# Residue replacements in a minibinder against VirG

The target is the regulatory protein VirG from Pseudomonadota.

Target sequence: METNPHILVVDDDREIRDLLAKFLTRHGLRVTTAKDGIEMMKTLDERRIDLVVLDLMLPGEDGLSLCRRLRETRSGVAIVMLTAMGEDTDRIVGLEMGADDYVPKPFNPRELLARIKAVLRRTQAEDEPAGSTIVGTRVTFLGWILDLASRDLHSPDGVMVALSAGEFDLLHVFVEHPRRVLSRDQLLDFARGRSAMPFDRSIDIQVSRLRRRLGDDARDPQIIKTVRGGGYLFTPEVQRA

Starting binder sequence: SMTPEEVAREVLDALKRAGGGKRVDPEEALRRLRARARSERQYDDYFAAFFSIFLAFRMEMRRRAQ

Predicted starting complex, target first:
């Protein structure tokens, strides 16, 4: 199984970013880097990231603001903040913004590695007992209601529509990335952490089945569009309840 | 295995040679540390110590620029 955690390191100092990525990679992690919040968000849109190492002091949008946005929009991603000093105020604010841990700078990268592993172990354990029960578990699109906790889908008429595990996982990925073209590889990457979905042929089959569940005509789709050479596009706006 | 003081001495020597007391080239410093390491564990010790020191230097340089 391709289960090595994928870490996104966000820091505006290129040499620090590169050195940290090298160290973490030596210790078995997959690592991507970003210089600011703009690159961070683009990466999160394009790749499955298990944990973000987020520097507090970034140019543009600062790390506390970014942490808050991640909690609001990407609840499945763990966050470790890097702070300029070990003051209690920075820790309290970071915890209030929803960070999973914080590490004062300067730090020993072995300490950061240990904290990353601890956070990932903790978040995996929380997901297992209750199946990722989270506040704000409903999303809506075009009158459909998808309950992420119960894994139930309701049509605009209020009728429950049964989804297979693969169909739910795929729809979940789409509602997390509305109005963005996702390639077959991206769909697999995003869904892999939730179920053991098979290869690319399974993606096309699962999209076909999901379209049928949504009443979305494959010959003239209005919800899930095929993009030639690009993958699939979930067209509706998505609202969280 | 090496004591923390012995590790620090090797890292400081590599910093001196890689930067000549001015701008440190971290890749050159790590290359020198790699060449002196007798094991992967020892190189990892060097790398961790170097990173911590280099990060501290970069933080201090930014503070002074303010």
């Amino acid at each position: 199984m391709e289960t090595n955690p994928h870490i996104l390191v966000v820091d505006d100092d290129r040499e620090i970013r590169d050195l940290l990525a090298k160290f973490l990679t030596r210790h078995g992690l997959r690592v991507t880097t970003a210089k600011d919040g703009i690159e961070m968000m683009k990466t999160l849109d394009e790749r499955r990231i298990d944990l973000v190492v987020l520097d507090l002091m970034l140019p543009g949008e600062d790390g506390l603001s970014l942490c808050r946005r991640l909690r609001e929009t990407r609840s499945g991603v763990a966050i470790v903040m890097l702070t300029a000093m070990g003051e209690d105020t920075d820790r309290i604010v970071g915890l209030e913004m929803g960070a999973d841990d914080y590490v004062p700078k300067p730090f020993n990268p072995r300490e950061l590695l240990a904290r990353i592993k601890a956070v990932l172990r903790r978040t995996q354990a929380e997901d297992e007992p209750a199946g990722s029960t989270i506040v704000g578990t409903r999303v809506t699109f075009l009158g459909w209601i998808l309950d992420l906790a119960s894994r139930d889908l309701h049509s605009p008429d209020g009728v429950m529509v049964a989804l297979s595990a693969g169909e739910f996982d795929l729809l979940h990925v789409f509602v997390e990335h509305p109005r963005r073209v996702l390639s077959r590889d991206q769909l697999l990457d995003f869904a892999r952490g939730r179920s053991a979905m098979p290869f690319d042929r399974s993606i096309d089959i699962q999209v076909s089945r999901l379209r049928r569940r949504l009443g979305d005509d494959a010959r003239d789709p209005q919800i899930i569009k095929t993009v030639r050479g690009g993958g699939y596009l979930f067209t509706p706006e998505v609202q969280r309840a | 295995s090496m004591t923390p003081e012995e590790v620090a001495r090797e890292v400081l020597d590599a910093l001196k040679r890689a930067g000549g007391g001015k701008r440190v080239d971290p890749e050159e410093a790590l290359r020198r540390l790699r060449a002196r390491a007798r094991s992967e564990r020892q190189y990892d010790d060097y790398f961790a110590a170097f990173f911590s020191i280099f990060l501290a230097f970069r933080m201090e340089m930014r503070r002074r620029a303010q």

All structures and outcomes are computed, not measured experimentally.

## Trial 1

The binder replacements are R to V at position 23 and A to R at position 48. Loop residue R23 has no consistent partner, while A48, in helix 3, rests against target P109 and R110.

The predicted outcome is a large loss of binding, and the starting design remains the running best. No reliable complex emerges, possibly because arginine is too bulky here and repels target R110, although neither replacement is tested alone.

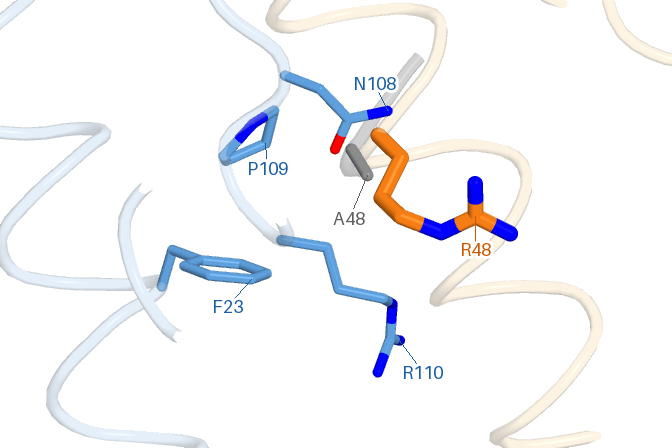
A to R at position 48 beside target F23, N108, P109 and R110, with the old side chain gray, the new orange and target residues blue. These views use one predicted model apiece and draw its polar contacts as dashes; the text follows the consensus of the predictions, so the two can differ.

## Trial 2

The replacements are D to T at position 45 and A to T at position 56. In helix 3, D45 forms a salt bridge with target R110, and A56 contacts target P106.

As modeled, the pair appears to leave binding essentially unaffected and is not kept. T45 hydrogen-bonds to R110, perhaps compensating for the lost salt bridge, while T56 only grazes P106.

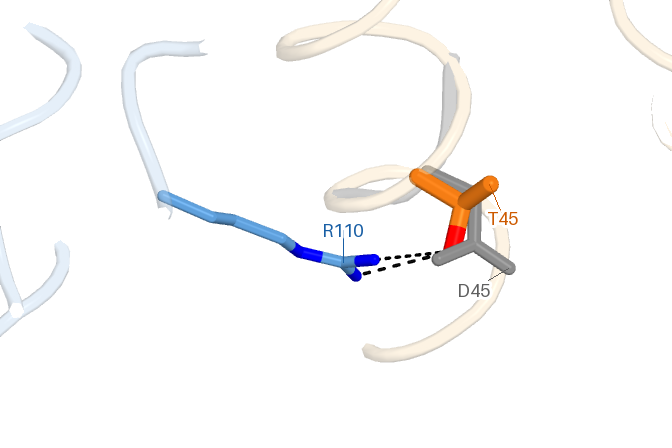
D to T at position 45 beside target R110.

## Trial 3

The replacements are D to Y at position 45 and L to K at position 55. D45 pairs with target R110, and L55, in helix 3, nestles among target I16, K105, P106 and F107.

The predicted affinity class is severely compromised, and the running best stands. The binder cannot be placed reliably. A plausible cause is lysine's charge entering a largely nonpolar site beside target K105, though Y45 may contribute.

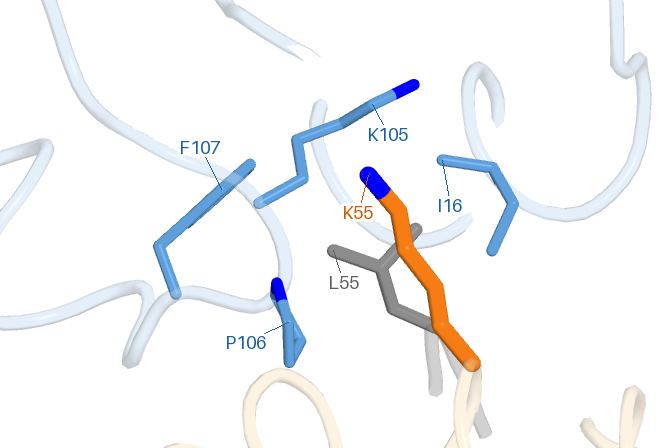
L to K at position 55, overlaid on the earlier pose, with target I16, K105, P106 and F107.

## Trial 4

Helix 3 receives F to Y at position 54 and R to K at position 58. F54 lies against target E15, I16 and L19, while R58 touches I16 and forms salt bridges with target D13 and E15.

Checked in silico, the pair looks neutral and is dropped. Y54 preserves the packing and hydrogen-bonds to E15, and K58 keeps the salt bridges but leaves I16. Binder M59 loses target A84. Conserved ring shape and charge probably explain the tolerance.

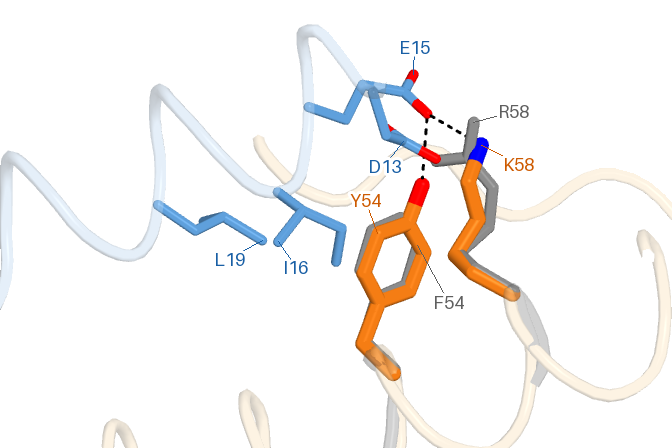
F to Y at position 54 and R to K at position 58, with target D13, E15, I16 and L19.

## Trial 5

The replacements are F to L at position 47 and A to I at position 56. F47, in helix 3, spans target L19, K22, F23 and R26, and A56 meets target P106.

Computed affinity declines from the running best, which is retained. I56 still meets P106, but L47 reaches only K22 and F23, and binder P26 loses target L19. Despite new contacts elsewhere, this suggests that leucine covers the patch less well than a ring.

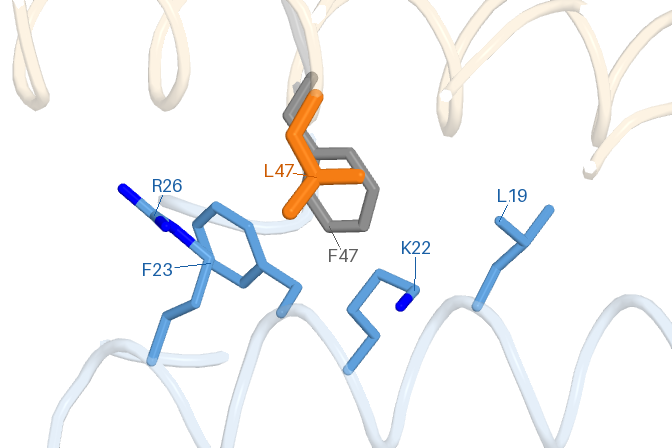
F to L at position 47, with target L19, K22, F23 and R26.

## Trial 6

The replacements are Y to E at position 43 and R to V at position 58. Y43, in helix 3, leans on target R26, and R58 engages target D13, E15 and I16.

The predicted outcome is a gain in binding, and both replacements are carried forward. E43 forms a salt bridge with R26, which binder E40 relinquishes. V58 loses the salt bridges and merely brushes D13 and I16. The new charge pair may outweigh these losses, but its effect is not isolated.

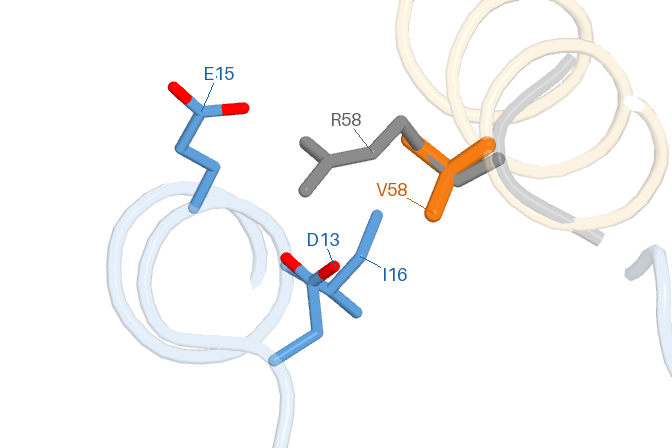
R to V at position 58, with target D13, E15 and I16.

## Trial 7

The replacements are R to Q at position 41 and F to I at position 54. R41, early in helix 3, sits near the similarly charged target R110, and F54 covers target E15, I16 and L19.

The modeled pair appears to impair binding and is discarded. Q41 scarcely reaches R110, I54 retains only L19, and binder S52 loses its hydrogen bond to target F107. Reduced packing probably outweighs any relief of repulsion.

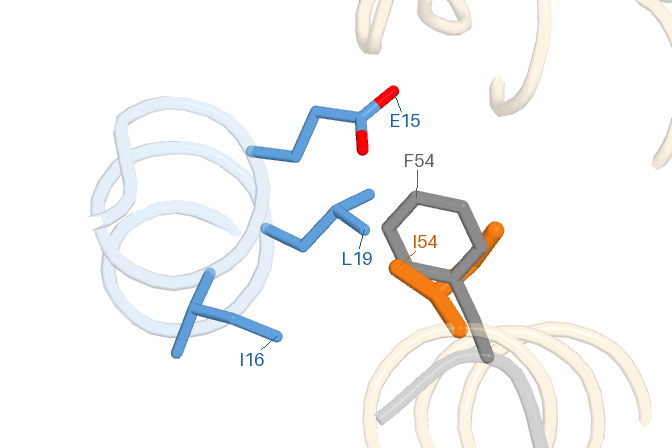
F to I at position 54, with target E15, I16 and L19.

## Trial 8

The replacements are D to S at position 44 and A to P at position 48. D44, in helix 3, forms salt bridges with target R26 and R110 and hydrogen-bonds to target H27. A48 abuts target P109 and R110.

Predicted affinity is classed as severely compromised, so neither is kept. No dependable binding mode is found. Serine removes the negative charge and proline may distort the helix, so either could be responsible.

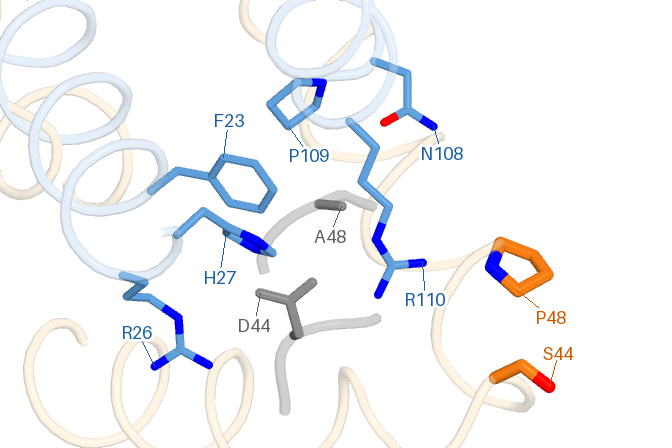
D to S at position 44 and A to P at position 48, overlaid on the earlier pose, with target R26, H27, P109 and R110.

## Trial 9

The replacements are D to P at position 44 and L to K at position 55. D44 links target R26, H27 and R110, while L55 contacts target I16 and K105 through F107.

In silico, this looks like a major downgrade, and the running best stands. The binder's placement is uncertain. Lost charge pairing, helix strain and a buried lysine are all possible causes.

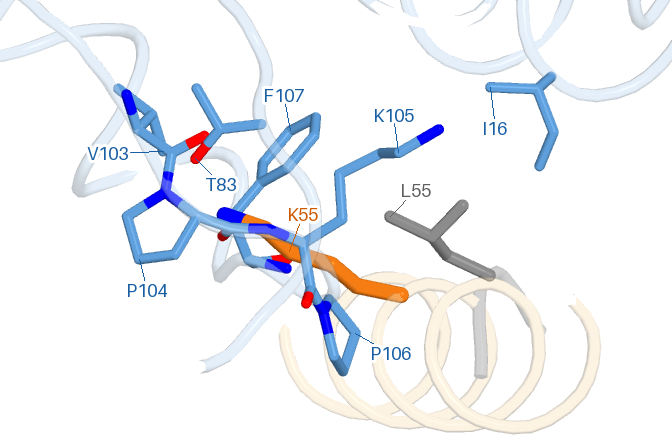
L to K at position 55, overlaid on the earlier pose, with target I16, T83 and V103 through F107.

## Trial 10

The replacements are D to Q at position 44 and A to W at position 48. Both original residues touch target R110, with D44 also engaging target R26 and H27, and A48 target P109.

Computed affinity falls far below the running best, and the pair is rejected. No credible complex results. Glutamine cannot form salt bridges, and tryptophan probably overfills the space alanine occupies.

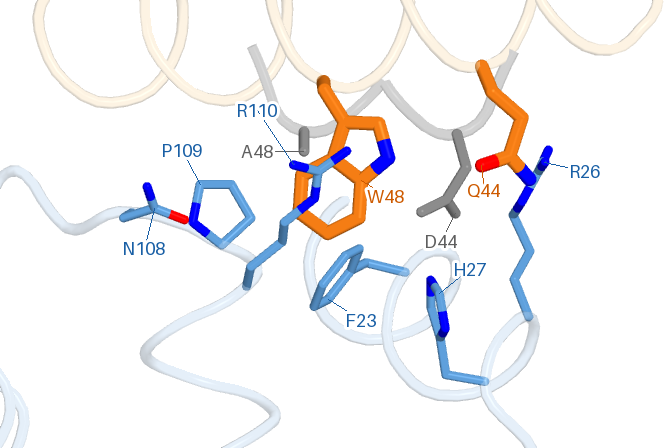
D to Q at position 44 and A to W at position 48, with target F23, R26, H27, P109 and R110.

## Trial 11

The replacements are S to Q at position 52 and V to K at position 58. S52, midway along helix 3, hydrogen-bonds to the backbone of target F107, and V58 skims target D13 and I16.

The outcome is a predicted gain in binding, making this the running best. Q52 lies along target P106, F107 and N108. K58 restores salt bridges to target D13 and E15 and packing against I16. Broader loop coverage and charge pairing may both contribute.

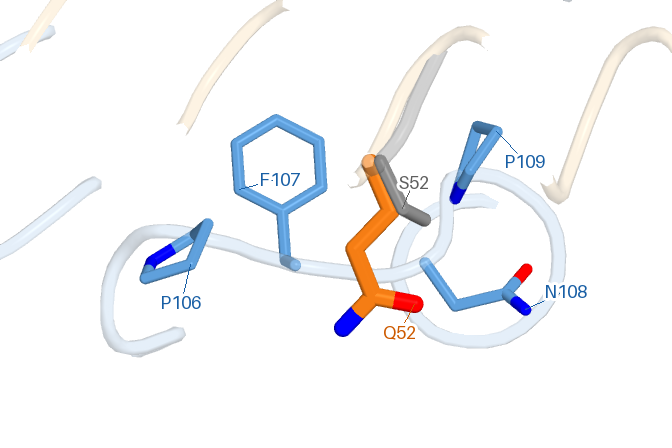
S to Q at position 52, with target P106 through P109.

## Trial 12

The replacements are K to R at position 58 and R to K at position 62. K58 engages target D13, E15 and I16, while R62, late in helix 3, forms a salt bridge with target D12.

In the model, the pair appears to impair binding greatly and is not adopted. Both positions keep their partners, and binder R23 gains a salt bridge with target E15, so the contacts do not explain the loss. Because exchanging these residues at position 58 is tolerated in trial 4, position 62 is the likelier cause.

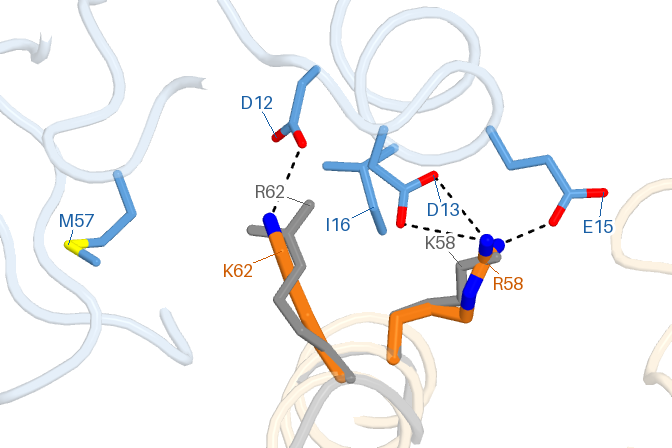
K to R at position 58 and R to K at position 62, with target D12, D13, E15 and I16.

## Trial 13

The replacements are D to Q at position 44 and D to N at position 45. Both aspartates pair with target R110, and D44 also holds target R26 and H27.

The expected affinity class is severely compromised, leaving the running best unchanged. Q44 makes only glancing contact with H27 and R110, N45 hydrogen-bonds to R110, and binder F47 and A48 lose some packing. Since a neutral residue at position 45 is tolerated in trial 2, the charge at 44 probably matters more.

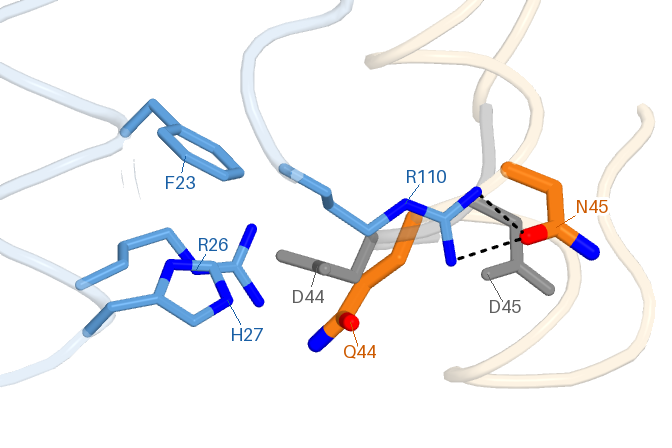
D to Q at position 44 and D to N at position 45, with target F23, R26, H27 and R110.

## Trial 14

The replacements are F to V at position 54 and M to Y at position 59. F54 covers target E15, I16 and L19, and M59, further along helix 3, touches target K105 and P106.

Checked in silico, the pair looks like a large downgrade and is dropped. Y59 adds target I16 and F107, but V54 keeps only L19, and binder L30 and A48 lose contacts. As in trial 7, losing the ring may be costly, though tyrosine could also shift the helix.

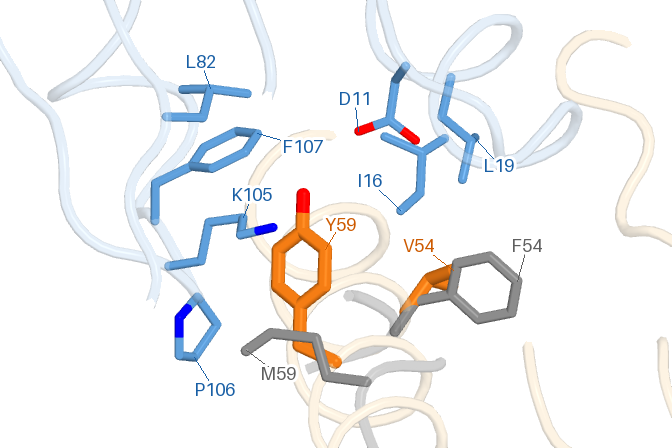
F to V at position 54 and M to Y at position 59, with target I16, L19, K105, P106 and F107.

## Trial 15

The replacements are Q to A at position 52 and L to K at position 55. Q52 lines target P106 through N108, and L55 contacts target I16 and K105 through F107.

Predicted affinity declines steeply from the running best, which is retained. No trustworthy pose is obtained. Every variant carrying K55 behaves this way whatever accompanies it, suggesting that the site needs a nonpolar side chain.

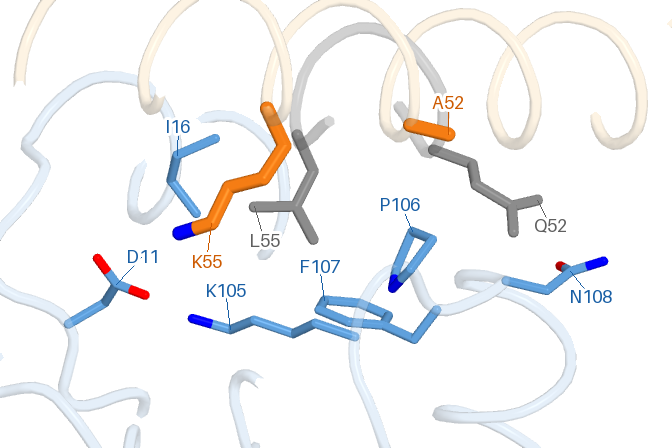
Q to A at position 52 and L to K at position 55, overlaid on the earlier pose, with target I16 and K105 through N108.

## Trial 16

The replacements are L to M at position 30 and R to D at position 41. L30, in helix 2, rests on target L19, and R41 now only grazes target R110.

The predicted outcome is no real change in binding, and neither is kept. M30 preserves the nonpolar contact, and D41 seems too peripheral to benefit from the opposite charge of R110.

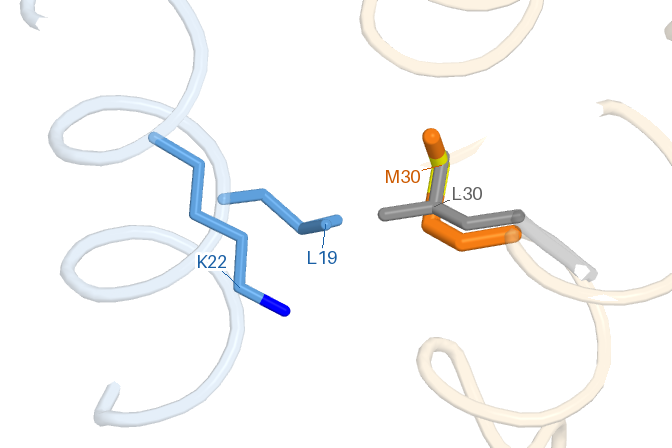
L to M at position 30, with target L19 and K22.

## Overall best design and target preferences

The overall best comes from trial 11 and is predicted to bind far better than the start. Its net replacements are Y to E at position 43, S to Q at position 52 and R to K at position 58.

Final binder sequence: SMTPEEVAREVLDALKRAGGGKRVDPEEALRRLRARARSERQEDDYFAAFFQIFLAFKMEMRRRAQ

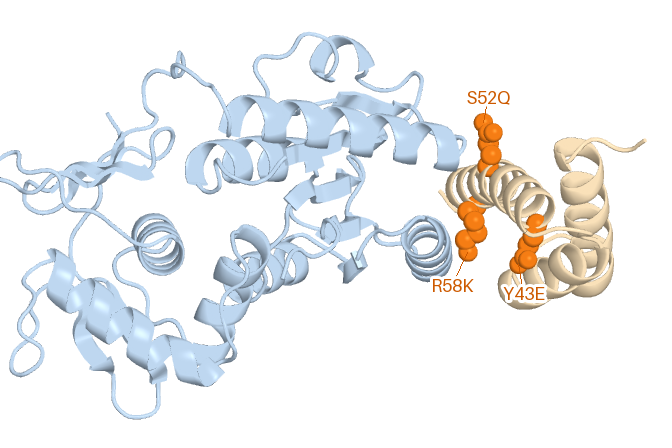
The final complex, with the target pale blue, the binder pale orange and side chains that differ from the start as orange spheres.

The predictions favor a binder whose helix 3 has a nonpolar center between oppositely charged ends. In the center, they favor aromatic rings at positions 47 and 54 around target L19, a small residue at 48 against target P109, and leucine at 55 between target I16 and F107. Binder F51 also packs here but is never varied. Glutamine at 52 suits the target's P106 to N108 loop, though it is tested only together with lysine at 58.

At the ends, the predictions favor acidic residues at 43 and especially 44, facing the patch formed by target R26 and R110, and probably arginine at 62, facing target D12. Lysine at 58 complements target D13 and E15, although that charge appears dispensable. Positions 30, 41 and 45 tolerate some change. On the evidence of paired replacements, the changes to avoid are bulk or proline at 48, lysine at 55, loss of charge at 44, and smaller aliphatic residues at 47 or 54.